# Designing a nanobody against an Aha1-like domain

Target, the Activator of Hsp90 ATPase homologue 1/2-like C-terminal domain-containing protein of Nocardia terpenica: MSADDTVTNLRRPPVRQSVLVRSTRPHTFDTFVRTLGTWWPLVPYSAGREQVREVRFDRFVGGRVYEIRSDGTEFDWGRVLSWDPPHRFTLTWTMTSAPTEVELSFTELAPALTRVTVEHRGWDKLTDDELAAACALPGGYTGGAYDLGWAHILRCLVSAVEGADPCDVDA

Starting nanobody: QVQLQESGGGLVQPGGSLRLSCAASGSDVRYSYVGWYRQAPGKQREPVAISLSETITYYAEPVKGRFTISRDNAQNKVYLQMNSLKPEDTAVYYCWLFDFERRSLSWGQGTQVTVSS

Computed backbone of the complex, before any changes:
Amino acid sequence: MSADDTVTNLRRPPVRQSVLVRSTRPHTFDTFVRTLGTWWPLVPYSAGREQVREVRFDRFVGGRVYEIRSDGTEFDWGRVLSWDPPHRFTLTWTMTSAPTEVELSFTELAPALTRVTVEHRGWDKLTDDELAAACALPGGYTGGAYDLGWAHILRCLVSAVEGADPCDVDA
Amino acid sequence: QVQLQESGGGLVQPGGSLRLSCAASGSDVRYSYVGWYRQAPGKQREPVAISLSETITYYAEPVKGRFTISRDNAQNKVYLQMNSLKPEDTAVYYCWLFDFERRSLSWGQGTQVTVSS
Repeated sequence: MSADDTVTNLRRPPVRQSVLVRSTRPHTFDTFVRTLGTWWPLVPYSAGREQVREVRFDRFVGGRVYEIRSDGTEFDWGRVLSWDPPHRFTLTWTMTSAPTEVELSFTELAPALTRVTVEHRGWDKLTDDELAAACALPGGYTGGAYDLGWAHILRCLVSAVEGADPCDVDA
Repeated sequence: QVQLQESGGGLVQPGGSLRLSCAASGSDVRYSYVGWYRQAPGKQREPVAISLSETITYYAEPVKGRFTISRDNAQNKVYLQMNSLKPEDTAVYYCWLFDFERRSLSWGQGTQVTVSS
């Protein structure tokens, strides 16, 4: 096997994180997409950080997911590729140097128990330098910014849906 | 175009301290991931300290408790405070920055740190 090409492609499986949410699937799905800007840890998981005033999620194929800042400027997080409420949706993720893809799945395990899974894929489209920057941590993208970031984001979703204590953003 | 300029390197005795500075232009440190890498002779460039925000930071194990990364958003600078320096810390230190607005990675030119008696 050539180390110059195929190994890199084969070594970049999706980032995958899951949480269990003690709520119905429709409520969990709706909280995710309808109140995104209120529960998502915007510092540091946004371009505008403290300046983000609102996050909009256009809930149809081709719609935008984007932040609006206090000065009125906008920044796209992604666009909707597939839309299947309350089960799943897929976005392009345009916050990386090359577009990647994020899928959110909502699985009903019991009437008041939902599994939320994020799968973030397409890492092979980035150069080695771009991947190291996007992951912002030693050890490549396992344990990097998106692996840990998605885990943190999903914990914040749990807090928002269940009415628990505010999300702890300590890494 | 994004440019990063490091300063503050030099020769220091073991146990000493240095503060590295990185001045950014063409990019806003506030809206960026920033960090420091180092490269010792004959070794690969390795991460030292990475800042996702003013409150979320990561450190390589050999430097935990001794090095502190910080930001000055008003002056658009990044710092690395290095305390209790050891000969093993001898390397060229590079500032780096990922600018979310431009979706681009930038590296500085490097500054030499030498820890020797």

The target site includes loops at Pro44–Gln51, Thr94–Ser97 and Cys135–Pro138, strand residues Arg69, Phe75 and Asp76, and helical stretches around Ala132 and Leu148. It mixes small and hydrophobic side chains with charges of both signs. Numbering runs sequentially along each chain and follows no antibody scheme.

All structures and binding outcomes here are computational predictions, not experimental measurements. Each variant is made from the best design so far and compared with it. At first this is the starting nanobody, which the model cannot place reliably on the target, so its residues have no known contacts.

## CDR3 and CDR2

The first variant, R103K, exchanges the binder's CDR3 arginine for another positive residue. By the model, it is less likely to bind. Its placement remains uncertain, but the result suggests that charge alone does not reproduce what arginine offers.

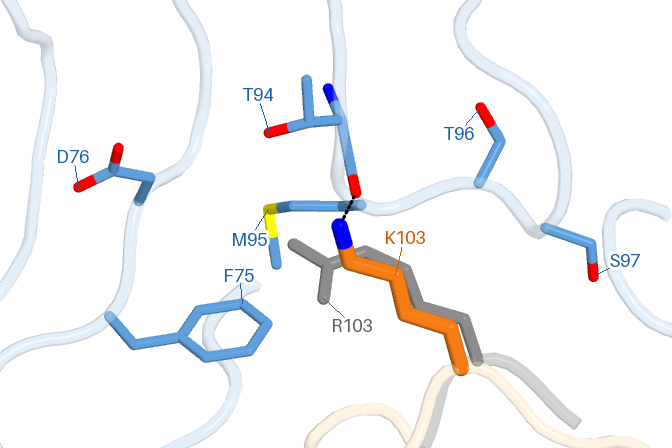
R103K near the target's Phe75, Asp76 and Thr94, with the old side chain gray, the new one orange and target residues blue. Only one of the repeated predictions is pictured each time, with dashes for its possible hydrogen bonds; some don't hold up in repeat predictions, and the text doesn't count them.

R103H puts a shorter, mostly neutral ring at the same position. The predicted chance of binding falls, and no dependable pose emerges.

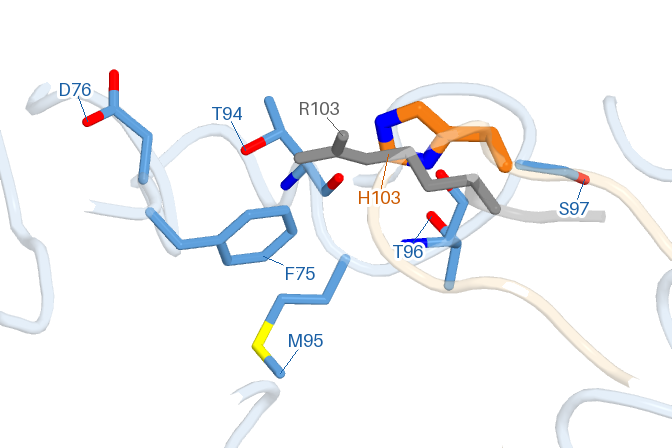
R103H beside the target's Phe75, Asp76 and Thr94–Ser97.

F98P replaces an aromatic residue at the base of the binder's CDR3 with proline. The model rates binding less likely. There are no trustworthy contacts to examine, though losing the large ring or constraining the backbone could be responsible.

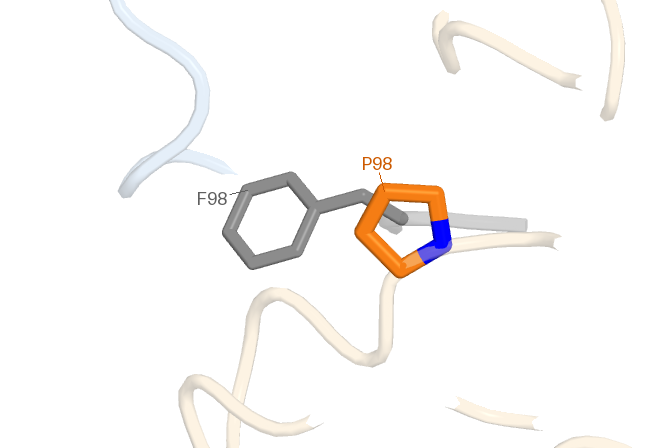
F98P, with the old binder laid onto the new pose and no target residue close enough to draw.

R103Q keeps a fairly long polar side chain but removes the charge. This variant is also less likely to bind, by the model, and has no settled position.

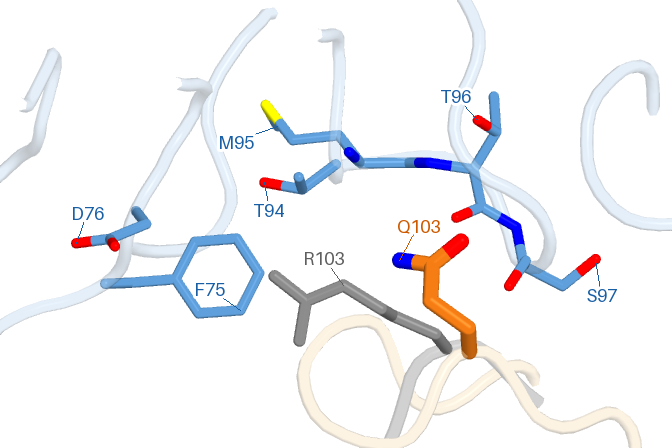
R103Q with the target's Phe75, Asp76 and Thr94–Ser97.

In the binder's CDR2, S53F exchanges a small hydroxyl side chain for a bulky ring. Binding becomes less likely in the prediction. Crowding is one possibility, but the pose is too uncertain to show it.

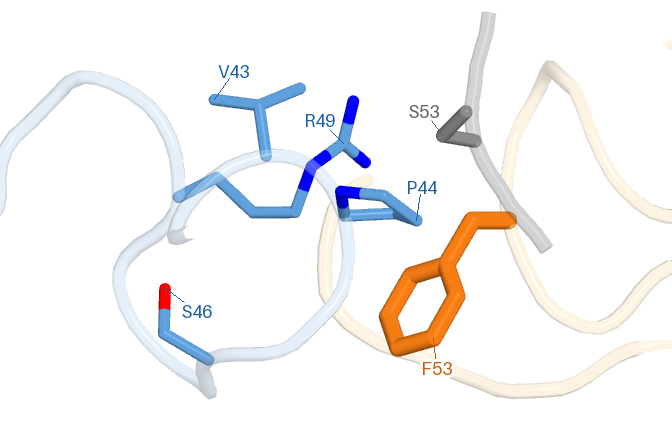
S53F near the target's Val43, Pro44, Ser46 and Arg49.

Back in CDR3, F98D substitutes a short acid for phenylalanine. The modelled chance of binding drops, again without a reliable pose. Proline and aspartate both remove the aromatic ring, which hints that the position benefits from hydrophobic bulk.

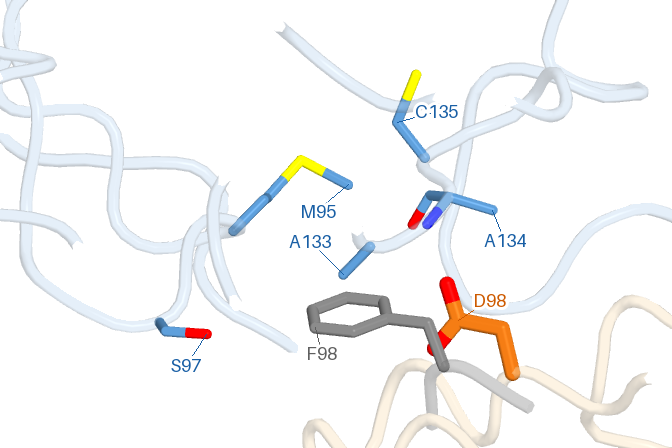
F98D near the target's Met95, Ser97 and Ala133–Cys135.

R103D reverses the charge at binder position 103. The model finds this variant less likely to bind and offers no firm contacts to explain why.

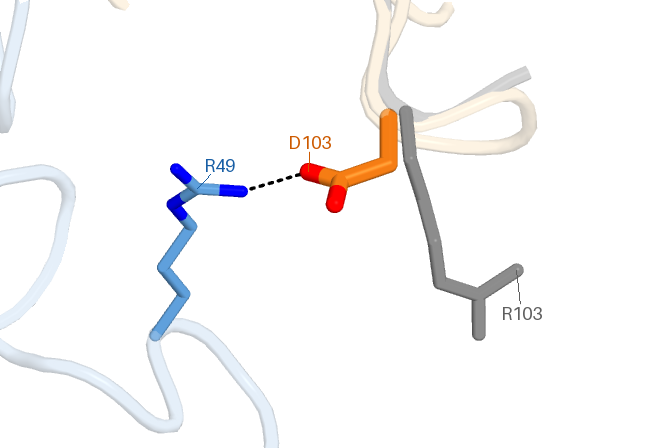
R103D and the target's Arg49, with the old binder laid onto the new pose.

R103N supplies a short, neutral amide. Predicted binding is less likely here too, with the placement unresolved. Neither amide appears to substitute for arginine.

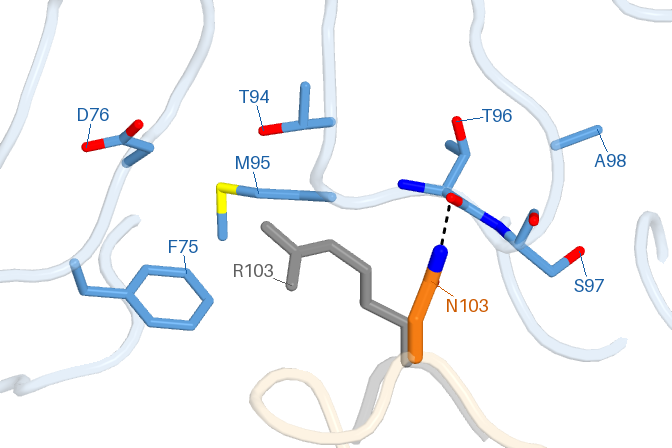
R103N beside the target's Phe75, Asp76 and Thr94–Ala98.

## CDR1 and CDR3

Y33I replaces a tyrosine in the binder's CDR1 with a branched hydrocarbon side chain. By the model, the variant is about as likely to bind as the start. Ile33 grazes the target's Arg49 and Ala133, apparently too lightly to bring an advantage, and the replacement is not kept.

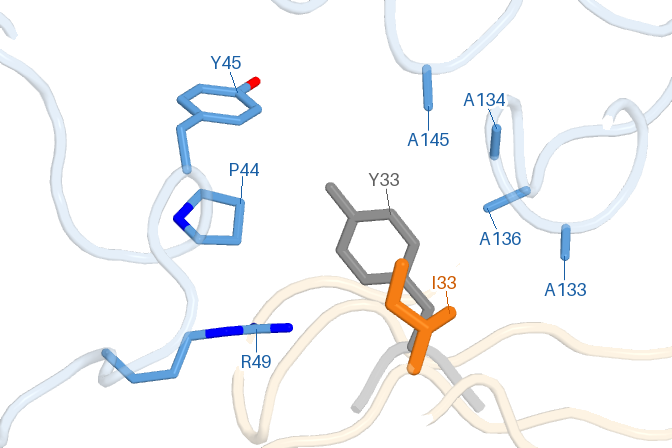
Y33I among the target's Pro44, Tyr45, Arg49, Ala133 and Ala145.

Y33M places a flexible hydrophobic chain there instead. The model judges it less likely to bind and cannot position it confidently. Since isoleucine is tolerated, shape or rigidity may matter more than hydrophobicity alone.

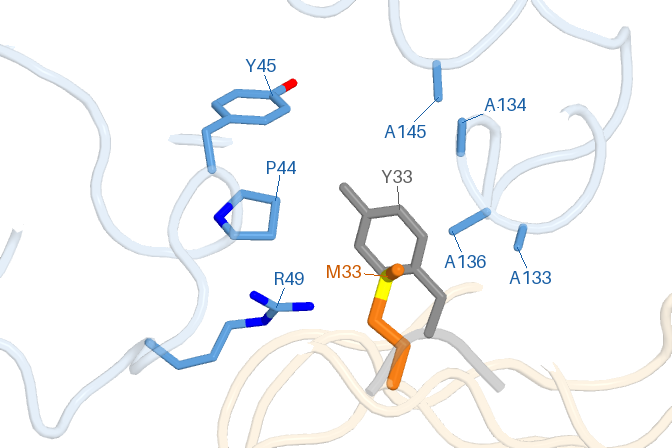
Y33M among the target's Pro44, Tyr45, Arg49, Ala133 and Ala145.

R103A trims the CDR3 arginine to a methyl group. The predicted likelihood of binding declines and the pose stays undefined, so arginine is probably not just an obstruction.

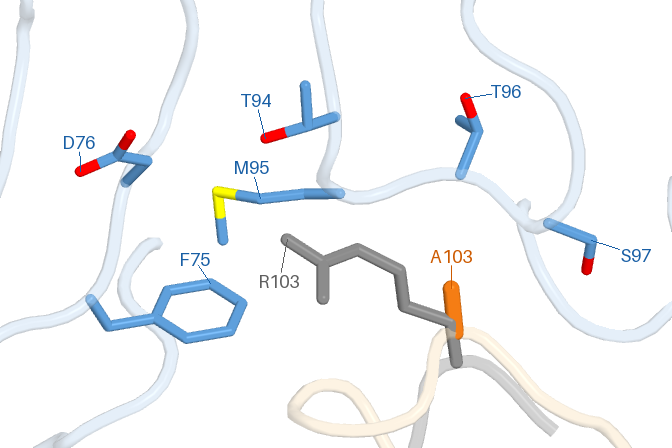
R103A near the target's Phe75, Asp76 and Thr94–Ser97.

R103I gives the position hydrophobic bulk without polar groups. It too is less likely to bind, by the model, and yields no reliable contacts. Every replacement tried here lacks arginine's combination of long reach and a flat, hydrogen-bonding guanidinium group, which may explain their shared outcome. The starting nanobody remains the best design so far.

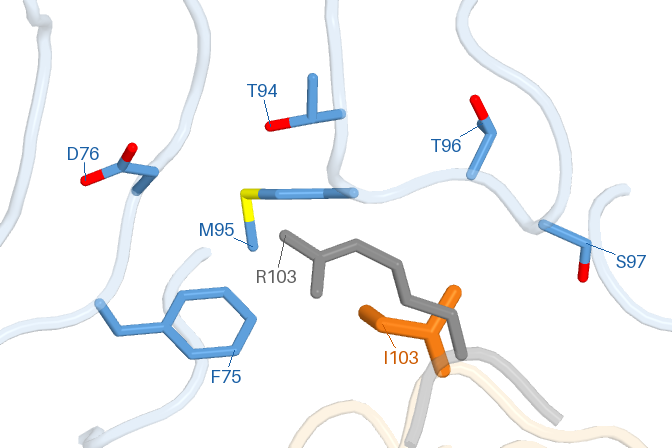
R103I near the target's Phe75, Asp76 and Thr94–Ser97.

## Residues 55–58 of CDR2 and residue 105 of CDR3

Y58K exchanges a CDR2 tyrosine, whose contacts in the starting design are unknown, for a flexible, positive lysine. The model finds the variant far more likely to bind, and it becomes the best design so far. The nanobody now has a definable pose, with Lys58 brushing the target's Pro138, Asp170 and Ala171. Its charge may suit the acidic end of the target chain, or removing the ring may ease the fit. Such light contacts do not fully explain so large a change.

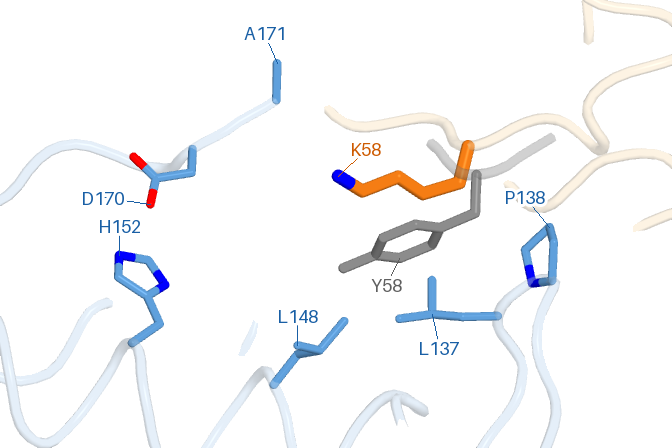
Y58K near the target's Pro138, Leu148, His152, Asp170 and Ala171.

With Lys58 carried forward, T57I replaces the neighboring threonine, which has no persistent contact with the target. Binding is predicted to be less likely, so Thr57 stays. Ile57 makes no lasting contact either. The binder's Phe98 gains packing against the target's Thr96, but CDR2 loosens: Ser53 loses its hydrogen bond to the target's Glu50, Glu54 its packing on Glu50, and Ile56 its packing on Val43. The effect is probably indirect, acting through the shape of the loop.

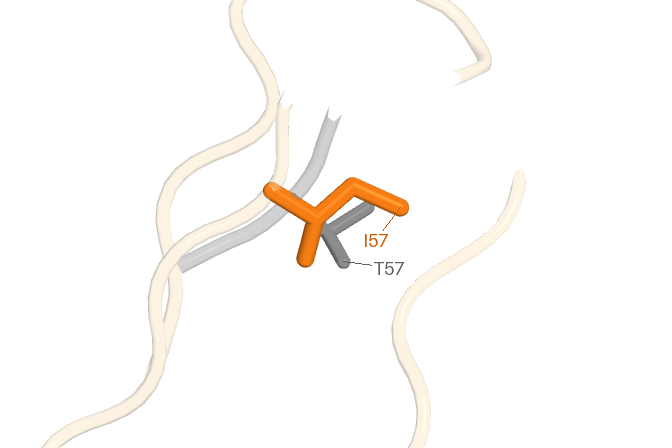
T57I, with the old binder laid onto the new pose and no target residue near enough to draw.

L105R puts a charge in place of a CDR3 leucine that rests against the target's Asp129 and Ala133. By the model, this variant is less likely to bind, and it is set aside. Arg105 lies against Ala132 and Ala133 without forming a salt bridge to the nearby acids. Elsewhere, the binder's Tyr33 gains packing on the target's Leu137 and Thr55 gains hydrogen bonds to Glu50, while Arg103 loses its packing on Thr94. The alanine-rich helical surface probably suits leucine better than an unpaired charge.

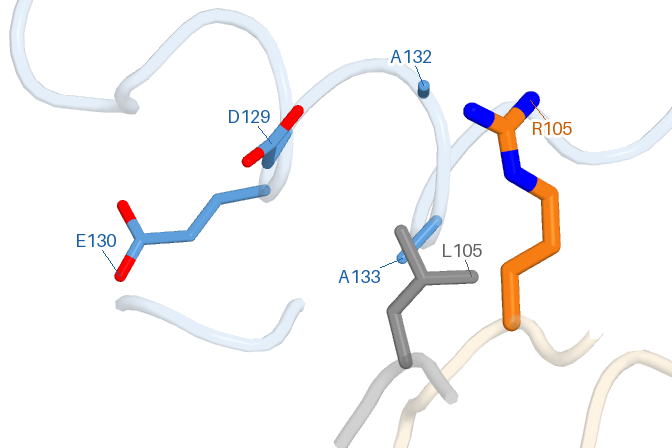
L105R against the target's Asp129, Glu130, Ala132 and Ala133.

T55Y introduces an aromatic ring at a CDR2 threonine that only skims the target's Val43 and Glu50. The predicted likelihood of binding rises sharply, and the replacement is kept. Tyr55 has no steady contact with the target, but the whole pose shifts. The binder's Tyr31 now packs against the target's Arg49, while Tyr33 and Ser53 lose their packing on it. Tyr33 also gives up a hydrogen bond to the backbone of Pro44 and instead packs against Pro44 and Ala145. The gain plausibly comes from this new seating, although the contacts do not show how Tyr55 causes it.

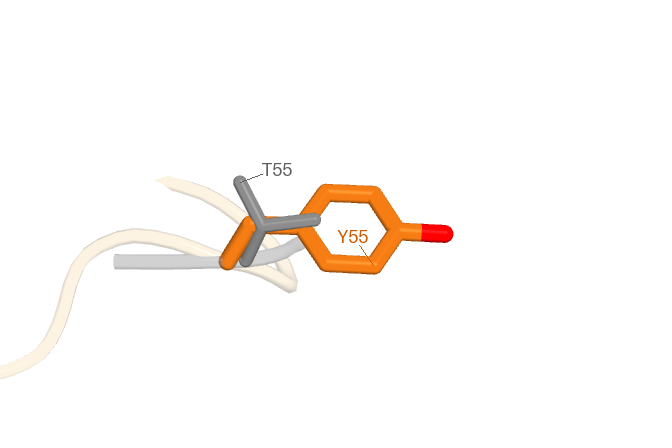
T55Y, with the old binder laid onto the new pose and no target residue within drawing range.

## The assembled interface

The best design overall carries Y58K+T55Y. By the model, it is far more likely to bind than the start, and its interface is predicted with confidence.

Final nanobody: QVQLQESGGGLVQPGGSLRLSCAASGSDVRYSYVGWYRQAPGKQREPVAISLSEYITKYAEPVKGRFTISRDNAQNKVYLQMNSLKPEDTAVYYCWLFDFERRSLSWGQGTQVTVSS

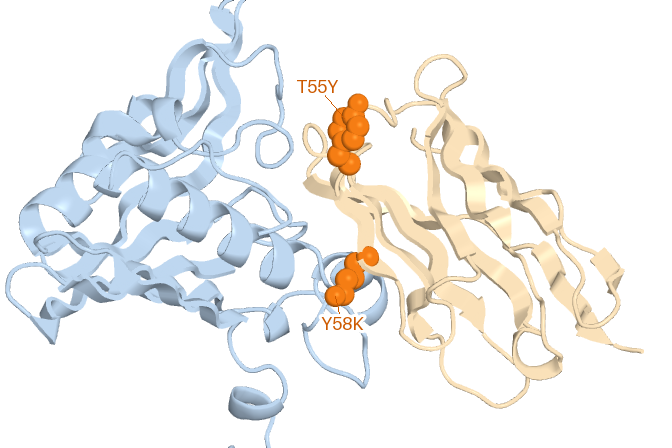
The final complex, with the target pale blue, the binder pale orange and the side chains changed by Y58K+T55Y as orange spheres.

## What the predictions favor on this target

In CDR2, the predictions favor lysine at 58 and tyrosine at 55. In the final pose, Lys58 packs against the target's Gly143 and Leu148, while Tyr55 seems to act indirectly. The binder's hydrophobic Ile50, Leu52 and Ile56, together with Tyr33 and the small Ser53, cover a patch formed by the target's Pro44, Tyr45, Gly144, Ala145, Leu148 and Val169. At its edge, the binder's Tyr31 packs on the target's Arg49 and hydrogen-bonds to Gln51.

In CDR3, arginine is favored at 103, where it lies against the target's Phe75 and hydrogen-bonds to the backbone of Asp76 and Thr94. The binder's Glu101 supplies a negative partner for the target's Arg69. Aromatic Phe98 rests on the target's Thr96, and Phe100 on Ser46, Ala47 and Met95.

Around the target's Ala132 and Ala133, the modelled interface relies on large, uncharged side chains: the binder's Trp96, Leu105 and framework residues Tyr37 and Trp107. Framework Arg45 adds a salt bridge to the target's Asp129. The binder's Arg71 sits near the target's Arg49, a possible repulsion. Most of these positions are never varied, so their roles are inferred from the structure alone.

The predictions argue against replacing Arg103 or Phe98, and against phenylalanine at 53 or methionine at 33, though these comparisons come from designs with uncertain poses. With Lys58 in place, they also disfavor isoleucine at 57 and arginine at 105.